# Nanobody edits against a Thermoprotei CBS-domain protein

The target was a signal transduction protein with CBS domains from Thermoprotei.

Target sequence: MYVVRKVGELIKREPVTVSPSTSIRDAVKLMNERNVGSVVITDPEGRVLGIFTERDLVRVIAGDISLDSDIGSVMTKNPVVVFEEDPVSKAVTIMAERRIRHLPVVTRRGTLRGVITARDITETFKKYLDELGDVGD

Starting nanobody, numbered sequentially along the chain: QVQLQESGGGLVEAGGSLRLSCLGSGLISSLTWMGWFRQAPGKEREFVASIIGSGGFTNYADSVKGRFTISRDNAKNTVYLQMSSLKPEDTAVYYCAGGLRSKSYVWGQGTQVTVSS

Predicted starting complex, target first:
């Protein structure tokens, strides 16, 4: 079952990205404006350098780190990624074992294709169950 | 406005060393991320190395790990790429890049490195 779909098929929107020199404040404003729980930090060719999540913001605030600081100084560097051709089961395993909710998805060339979240996986699975319908109907 | 200019390229025999420099004509110290890329004839530009901050976090392409070292000297507004154990496959134009606040990047003009067998 979980080997039926590829990770790339779960991507529903363009990834929200910033540069490493973007301030934490501006990154958080973008997260709010785009209604996302994370941003991916990329290089000029779209290669993943890091990820910054709402959980990272908790640590920034708790540590009294200035929001004017560059996001590259506080991002999770070299995050675990998956390829768009990987099975969804691999992404689920990584999220569970690493206790992460946001997973960057890359192309075979290593460029950012999107982000999948634990919510995306849950919502996709629920939609599948709904489409099977009620057999008793 | 930050502008970048590479230097230090040239012709070198396999096994040799070169040090590339990337001089900034601006506040290079305001760029948290700096990187080196290269492009061989007929190939796509590829990542070589990057450095974040004053040198605490570096990344390297697998093909250059252990042979190349990136560093920066903010007092001189310069980023370096020390290349050793050079191979013919390292022949390319090398570009310096820096990340700007607005999700854009500044690029240098490139410097040619040619490694003869």
């Amino acid at each position: 079952m979980y080997v039926v779909r590829k990770v790339g098929e779960l991507i529903k929107r363009e990834p929200v990205t910033v540069s490493p020199s973007t301030s934490i404040r501006d990154a958080v404003k973008l997260m709010n404006e785009r209604n996302v729980g994370s941003v991916v930090i990329t290089d000029p060719e779209g290669r993943v350098l890091g990820i910054f999540t709402e959980r990272d913001l908790v640590r920034v605030i708790a540590g009294d780190i200035s929001l004017d600081s560059d996001i590259g100084s506080v991002m999770t560097k070299n995050p675990v990624v998956v390829f768009e051709e990987d099975p969804v089961s691999k992404a689920v395993t990584i999220m569970a074992e690493r206790r992460i909710r946001h997973l960057p998805v890359v192309t075979r060339r290593g460029t950012l294709r999107g982000v999948i979240t634990a919510r995306d996986i849950t919502e996709t699975f629920k939609k599948y169950l709904d489409e099977l319908g009620d057999v008793g109907d | 406005q930050v502008q970048l200019q590479e230097s230090g390229g040239g012709l070198v025999e396999a096994g040799g060393s070169l040090r590339l420099s990337c001089l900034g004509s601006g506040l290079i110290s305001s760029l948290t991320w700096m990187g080196w890329f290269r492009q061989a004839p007929g190939k796509e530009r590829e990542f070589v190395a990057s450095i974040i901050g004053s040198g605490g976090f570096t990344n390297y392409a697998d093909s250059v790990k252990g042979r190349f070292t990136i560093s920066r000297d903010n007092a001189k507004n310069t980023v370096y790429l020390q290349m050793s154990s050079l191979k013919p496959e390292d022949t390319a134009v090398y570009y310096c890049a820096g990340g700007l606040r607005s999700k854009s990047y500044v690029w240098g003009q490139g410097t040619q490195v040619t490694v003869s067998s």

All structures were computed rather than measured, so every effect on binding is a prediction.

## CDR contacts with target S21, P44 and D70

The first step changed the binder's T to N at position 32 in CDR1 and A to M at position 97 in CDR3. T32 had packed against and hydrogen-bonded to target S21 and D70, while A97 had only grazed target P44. The variant underperformed the starting design in silico, which remained the reference. No reliable binding pose emerged, and the effects of the two edits could not be separated.

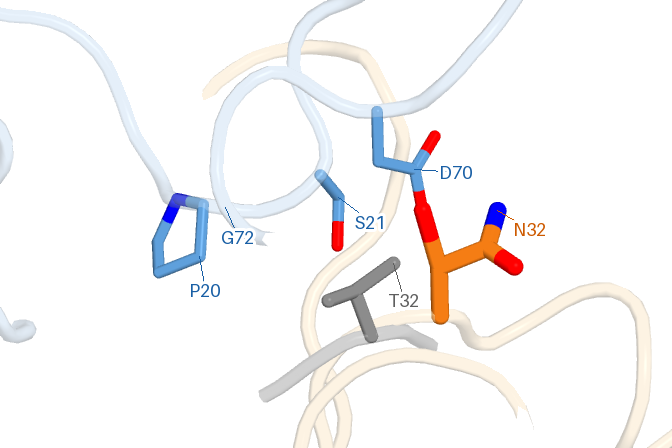
T to N at binder position 32, with the old side chain in gray, the new one in orange and target P20, S21, D70 and G72 in blue. These views use one predicted model apiece and draw its polar contacts as dashes; the description keeps to bonds found in a majority of the models.

The next step changed T to R at position 32 alone, replacing the same partner of target S21 and D70. This was predicted to weaken binding, and the binder could not be placed with confidence. Arginine can pair with aspartate, but its long, flexible side chain may have been unable to reproduce threonine's close hydrogen bond to D70.

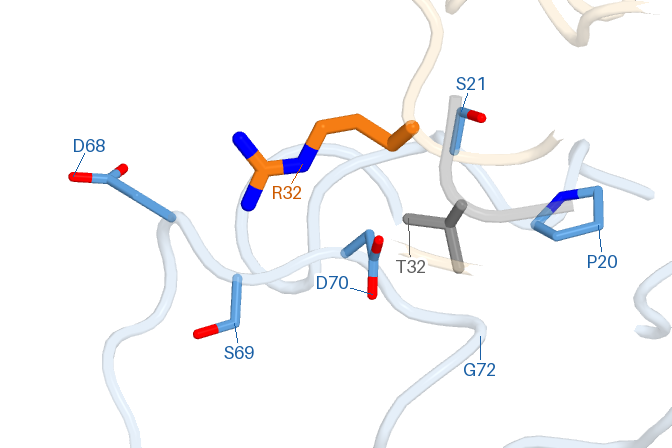
T to R at binder position 32, near target S21, D68 and D70.

Two CDR3 edits followed: G to R at position 99 and Y to D at position 105. The G99 backbone had hydrogen-bonded to target S21, while Y105 had bonded to the backbone of target T42 and rested against D43 and P44. In silico, the pair underperformed the reference, leaving no dependable pose. Putting a carboxylate near target D43 may have been unfavorable, although either edit could have been responsible.

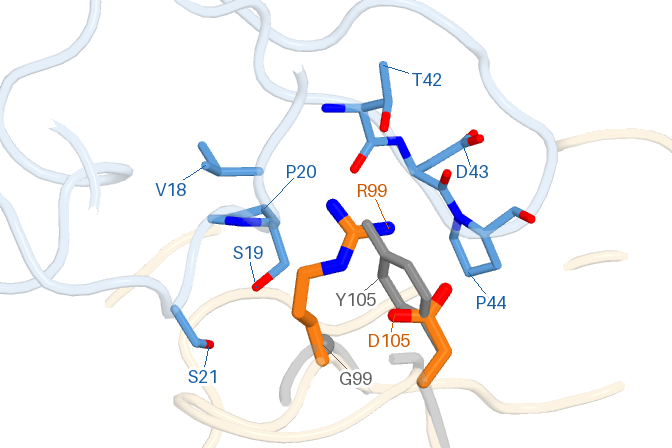
G to R at position 99 and Y to D at position 105, overlaid on the earlier pose beside target S21, T42, D43 and P44.

Another step combined F to T at position 57 in CDR2 with R to T at position 101 in CDR3. F57 had lain against target K77, and R101 had formed a salt bridge with target D70. Binding was predicted to weaken, and the pose was uncertain. Threonine offers neither a broad ring nor a positive charge, so either loss may have mattered.

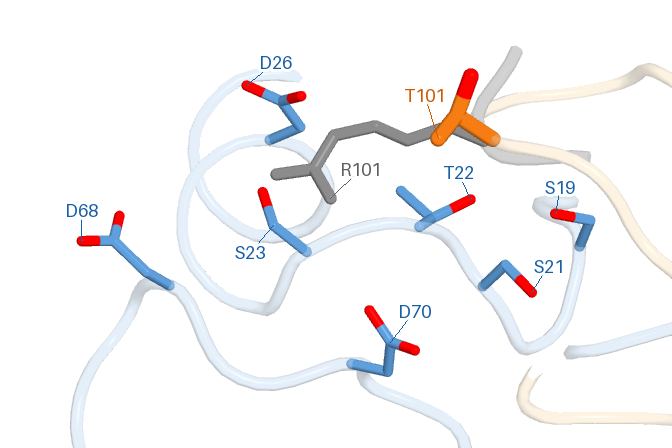
R to T at binder position 101, near target S21, D68 and D70.

Y to I at position 105 then replaced the ring that had met target T42, D43 and P44. This variant underperformed in silico, so the starting design was still the reference. It yielded no trustworthy pose. Isoleucine, like aspartate, lacks tyrosine's flat ring and distant hydroxyl, suggesting that this site favored packing and hydrogen bonding together.

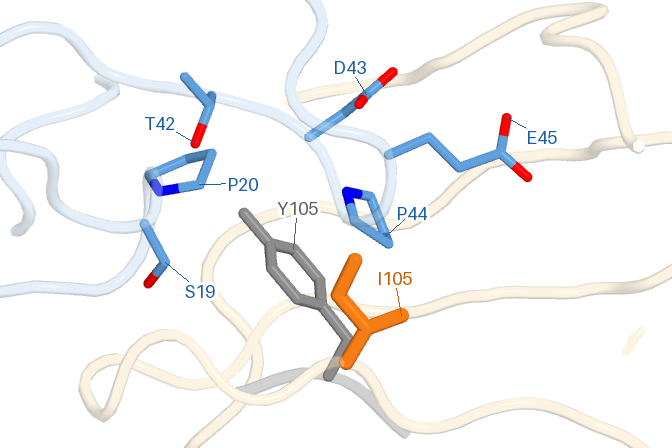
Y to I at binder position 105, overlaid on the earlier pose beside target T42, D43 and P44.

## CDR1 and CDR2 around target P20 and N78

I to L at position 52 altered a CDR2 residue that had only brushed target G72, M75 and K77. The edit was predicted to strengthen binding and entered the reference. L52 packed against target G72. The two side chains are equal in size, so a change in shape probably improved the local fit.

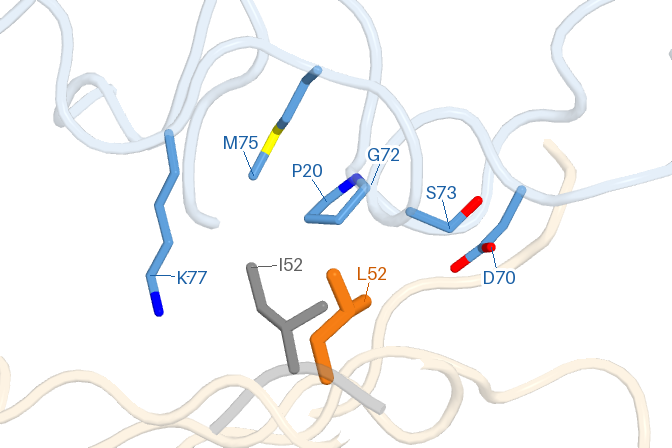
I to L at binder position 52, near target G72, M75 and K77.

In CDR1, W to Y at position 33 exchanged the aromatic residue lying against target P20, D43, P44 and L49. The variant outperformed the reference in silico and replaced it. Y33 kept those contacts, while binder T32 and L52 gained packing against target P20. The smaller ring may have let its neighbors settle closer to that proline.

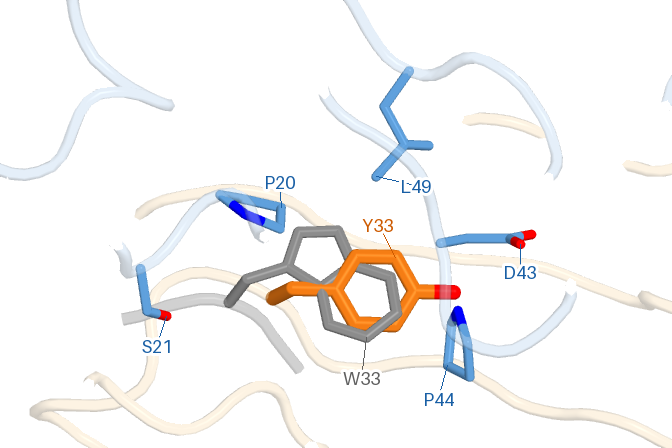
W to Y at binder position 33, among target P20, D43, P44 and L49.

The following step made the edit N to Y at position 59, where asparagine had hydrogen-bonded to target N78. Weaker binding was predicted, and N59 was retained. Y59 made only glancing contact with target K77 and N78, and binder F57 lost its packing against N78. A compact polar side chain apparently suited this spot better than a bulky ring.

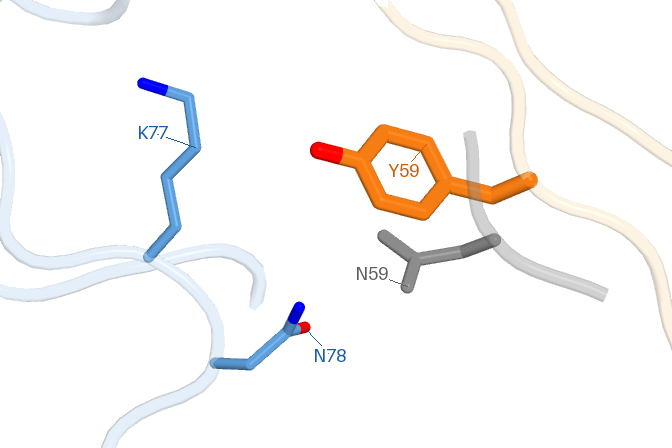
N to Y at binder position 59, beside target K77 and N78.

## Contacts along target T17 to S21 and at D70

G to D at position 99 added a side chain where only the backbone had bonded to target S21. This edit was predicted to strengthen binding and was carried forward. D99 hydrogen-bonded to target S19 and S21, including the S21 backbone, and packed against P20 and S21. A short carboxylate readily accepts hydrogen bonds from serines, which probably outweighed the loss of backbone bonds from binder T32 to target S21 and from binder L100 to target S19.

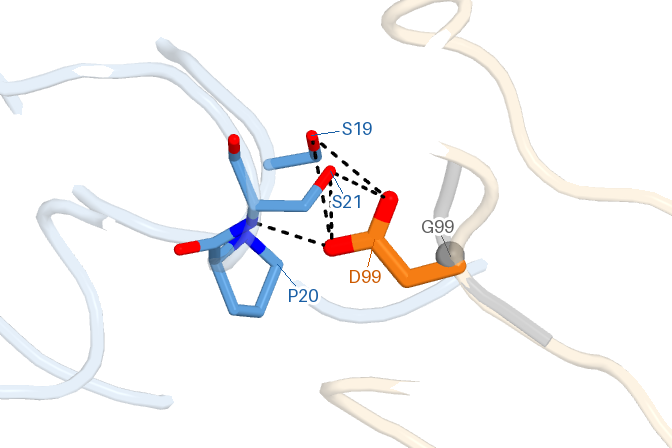
G to D at binder position 99, beside target S19, P20 and S21.

Next came R to K at position 101, the salt-bridge partner of target D70. Predicted binding was essentially unchanged, and the reference kept arginine. K101 formed the same bridge, suggesting that the positive charge mattered more than the group carrying it.

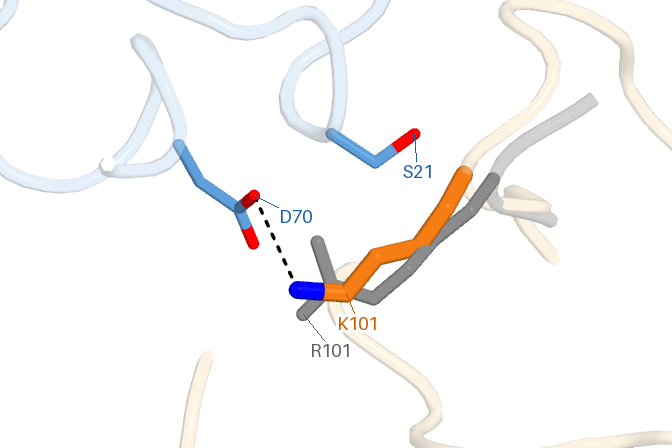
R to K at binder position 101, near target S21 and D70.

One step paired L to V at position 52 with K to N at position 103. In the reference, L52 now touched target P20 and K77, whereas K103 had no consistent partner. The combination outperformed in silico and became the new reference. V52 stayed against P20, and N103 hydrogen-bonded to the backbone of target T17 and S19 while contacting V18. Elsewhere, binder T32 gained hydrogen bonds to target S21, binder F57 reached target M75, and binder A97 lost contact with target P44. An amide is well suited to exposed backbone and may explain the gain, but neither edit was tested alone.

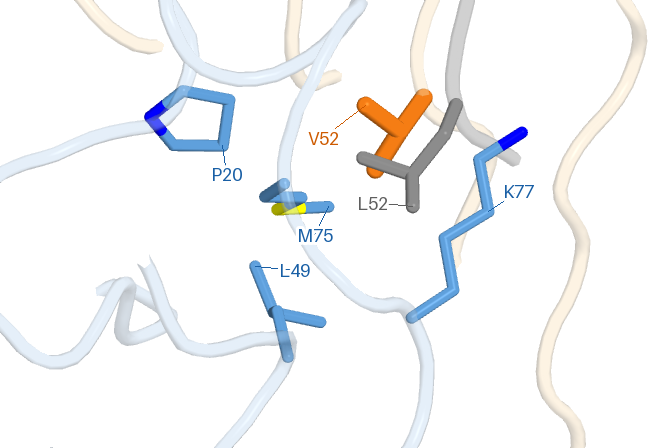
L to V at binder position 52, near target P20, L49, M75 and K77.

T to Y at position 32 replaced a residue that by then packed against target P20 and S21 and hydrogen-bonded to S21 and D70. The variant performed about as well as the reference in silico, and T32 stayed. Y32 spread across target P20, S21, D70, G72 and S73 and bonded to the S73 backbone, while binder L100 gained a backbone bond to S21. However, binder V52, D99 and R101 lost interactions with target P20, S19 and S21, respectively. Gains and losses seemingly canceled, and the tolerance of tyrosine argued against size alone explaining the earlier arginine result.

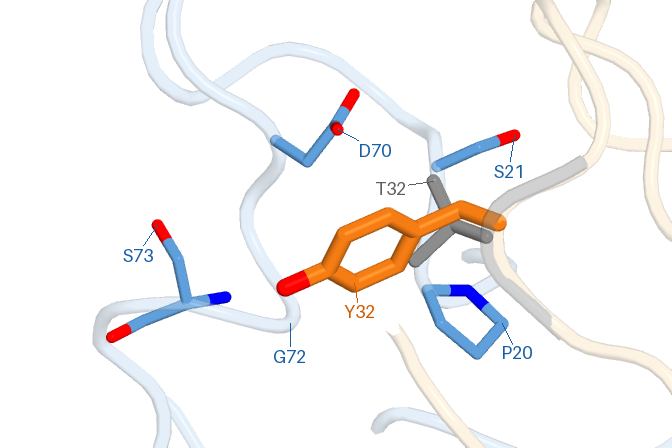
T to Y at binder position 32, near target P20, S21, D70, G72 and S73.

## The target's M75 to N78 loop and the surface around P20

F to H at position 57 was combined with N to Y at position 103. F57 had covered target M75, K77 and N78, while N103 had touched target V18 and bonded to the T17 and S19 backbone. Together the edits were predicted to weaken binding greatly, and neither was kept. H57 made no lasting contact, and Y103 lay against target V18 and T22 without the backbone bonds. Binder T32 also lost its bonds to target S21 and binder V52 left target P20, although binder L100 gained a backbone bond to S21. Losing both nonpolar packing and polar anchoring plausibly accounted for the large drop.

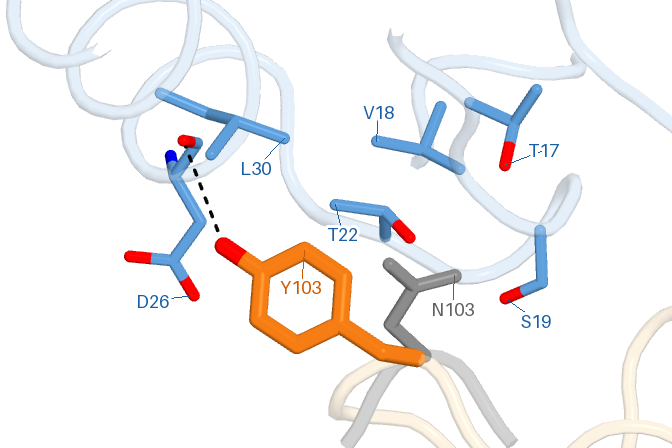
N to Y at binder position 103, near target T17, V18, S19 and T22.

F to H at position 57 was also paired with D to Y at position 99. These edits replaced the ring against target M75, K77 and N78 and the carboxylate bonded to target S19 and S21. The variant underperformed the reference by a wide margin in silico and was dropped. Without a reliable pose, contacts could not explain the result, though loss of the serine hydrogen bonds may have contributed.

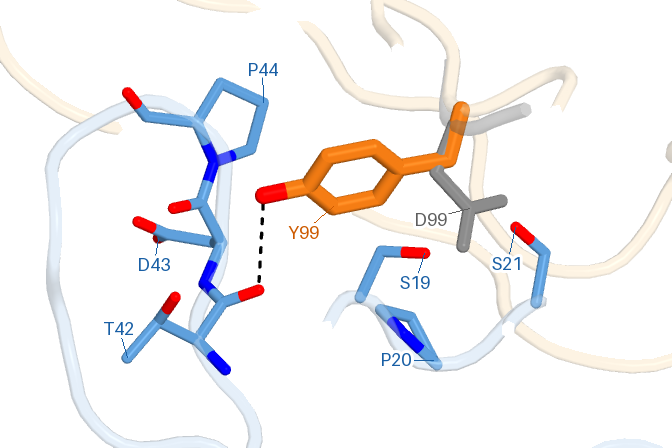
D to Y at binder position 99, near target S19, P20 and S21.

Y to I at position 33 changed the residue spanning target P20, D43, P44 and L49. Binding was predicted to weaken sharply, and the reference stood. No well-defined pose was obtained. Since both tryptophan and tyrosine had covered this patch, a flat aromatic face probably suited its prolines better than a short, branched side chain.

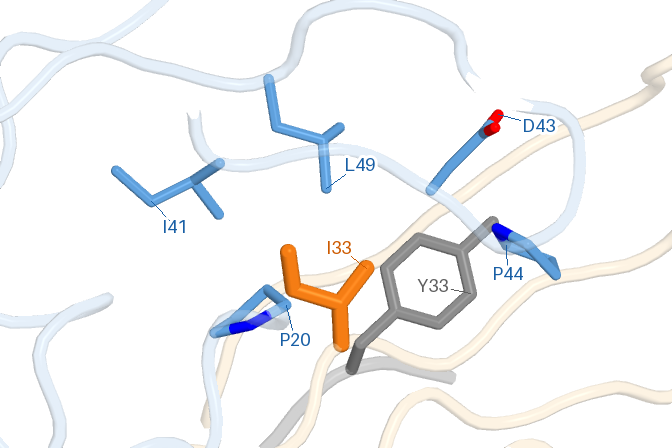
Y to I at binder position 33, overlaid on the earlier pose among target P20, D43, P44 and L49.

## The interface as a whole

The best design carried W to Y at position 33, I to V at position 52 (by way of L), G to D at position 99 and K to N at position 103. It far outperformed the starting nanobody in silico, and its interface was modeled with confidence.

Final sequence: QVQLQESGGGLVEAGGSLRLSCLGSGLISSLTYMGWFRQAPGKEREFVASIVGSGGFTNYADSVKGRFTISRDNAKNTVYLQMSSLKPEDTAVYYCAGDLRSNSYVWGQGTQVTVSS

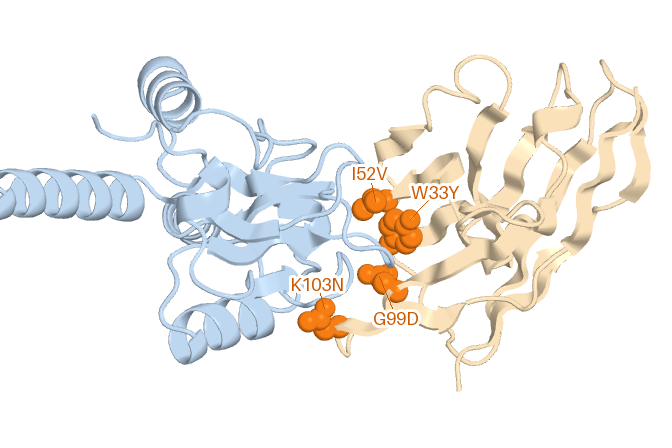
The final complex, with the target in pale blue, the binder in pale orange and side chains that differ from the start as orange spheres.

The predictions favored aromatic binder residues against the target's prolines: Y33 across P20 and P44, and Y105 against P44 with a hydrogen bond to the T42 backbone. Along target T17 to S21, they favored short hydrogen-bonding side chains, namely T32, D99 and N103, although tyrosine was tolerated at position 32. N103 was favored jointly with V52, a small aliphatic residue against target P20.

Around this center, the preferred binder placed arginine or lysine at position 101 opposite target D70, F57 over target M75, K77 and N78, and N59 in a hydrogen bond with N78. Its framework also made contacts that no edit tested: F37 and W107 with target P44, R45 with target E45, and F47 with target R47.

The predictions argued against isoleucine in place of the rings at positions 33 and 105, arginine at position 32 and tyrosine at position 59. Replacing F57 or placing large side chains at position 99 or tyrosine at 103 was also disfavored, though that evidence came only from paired edits.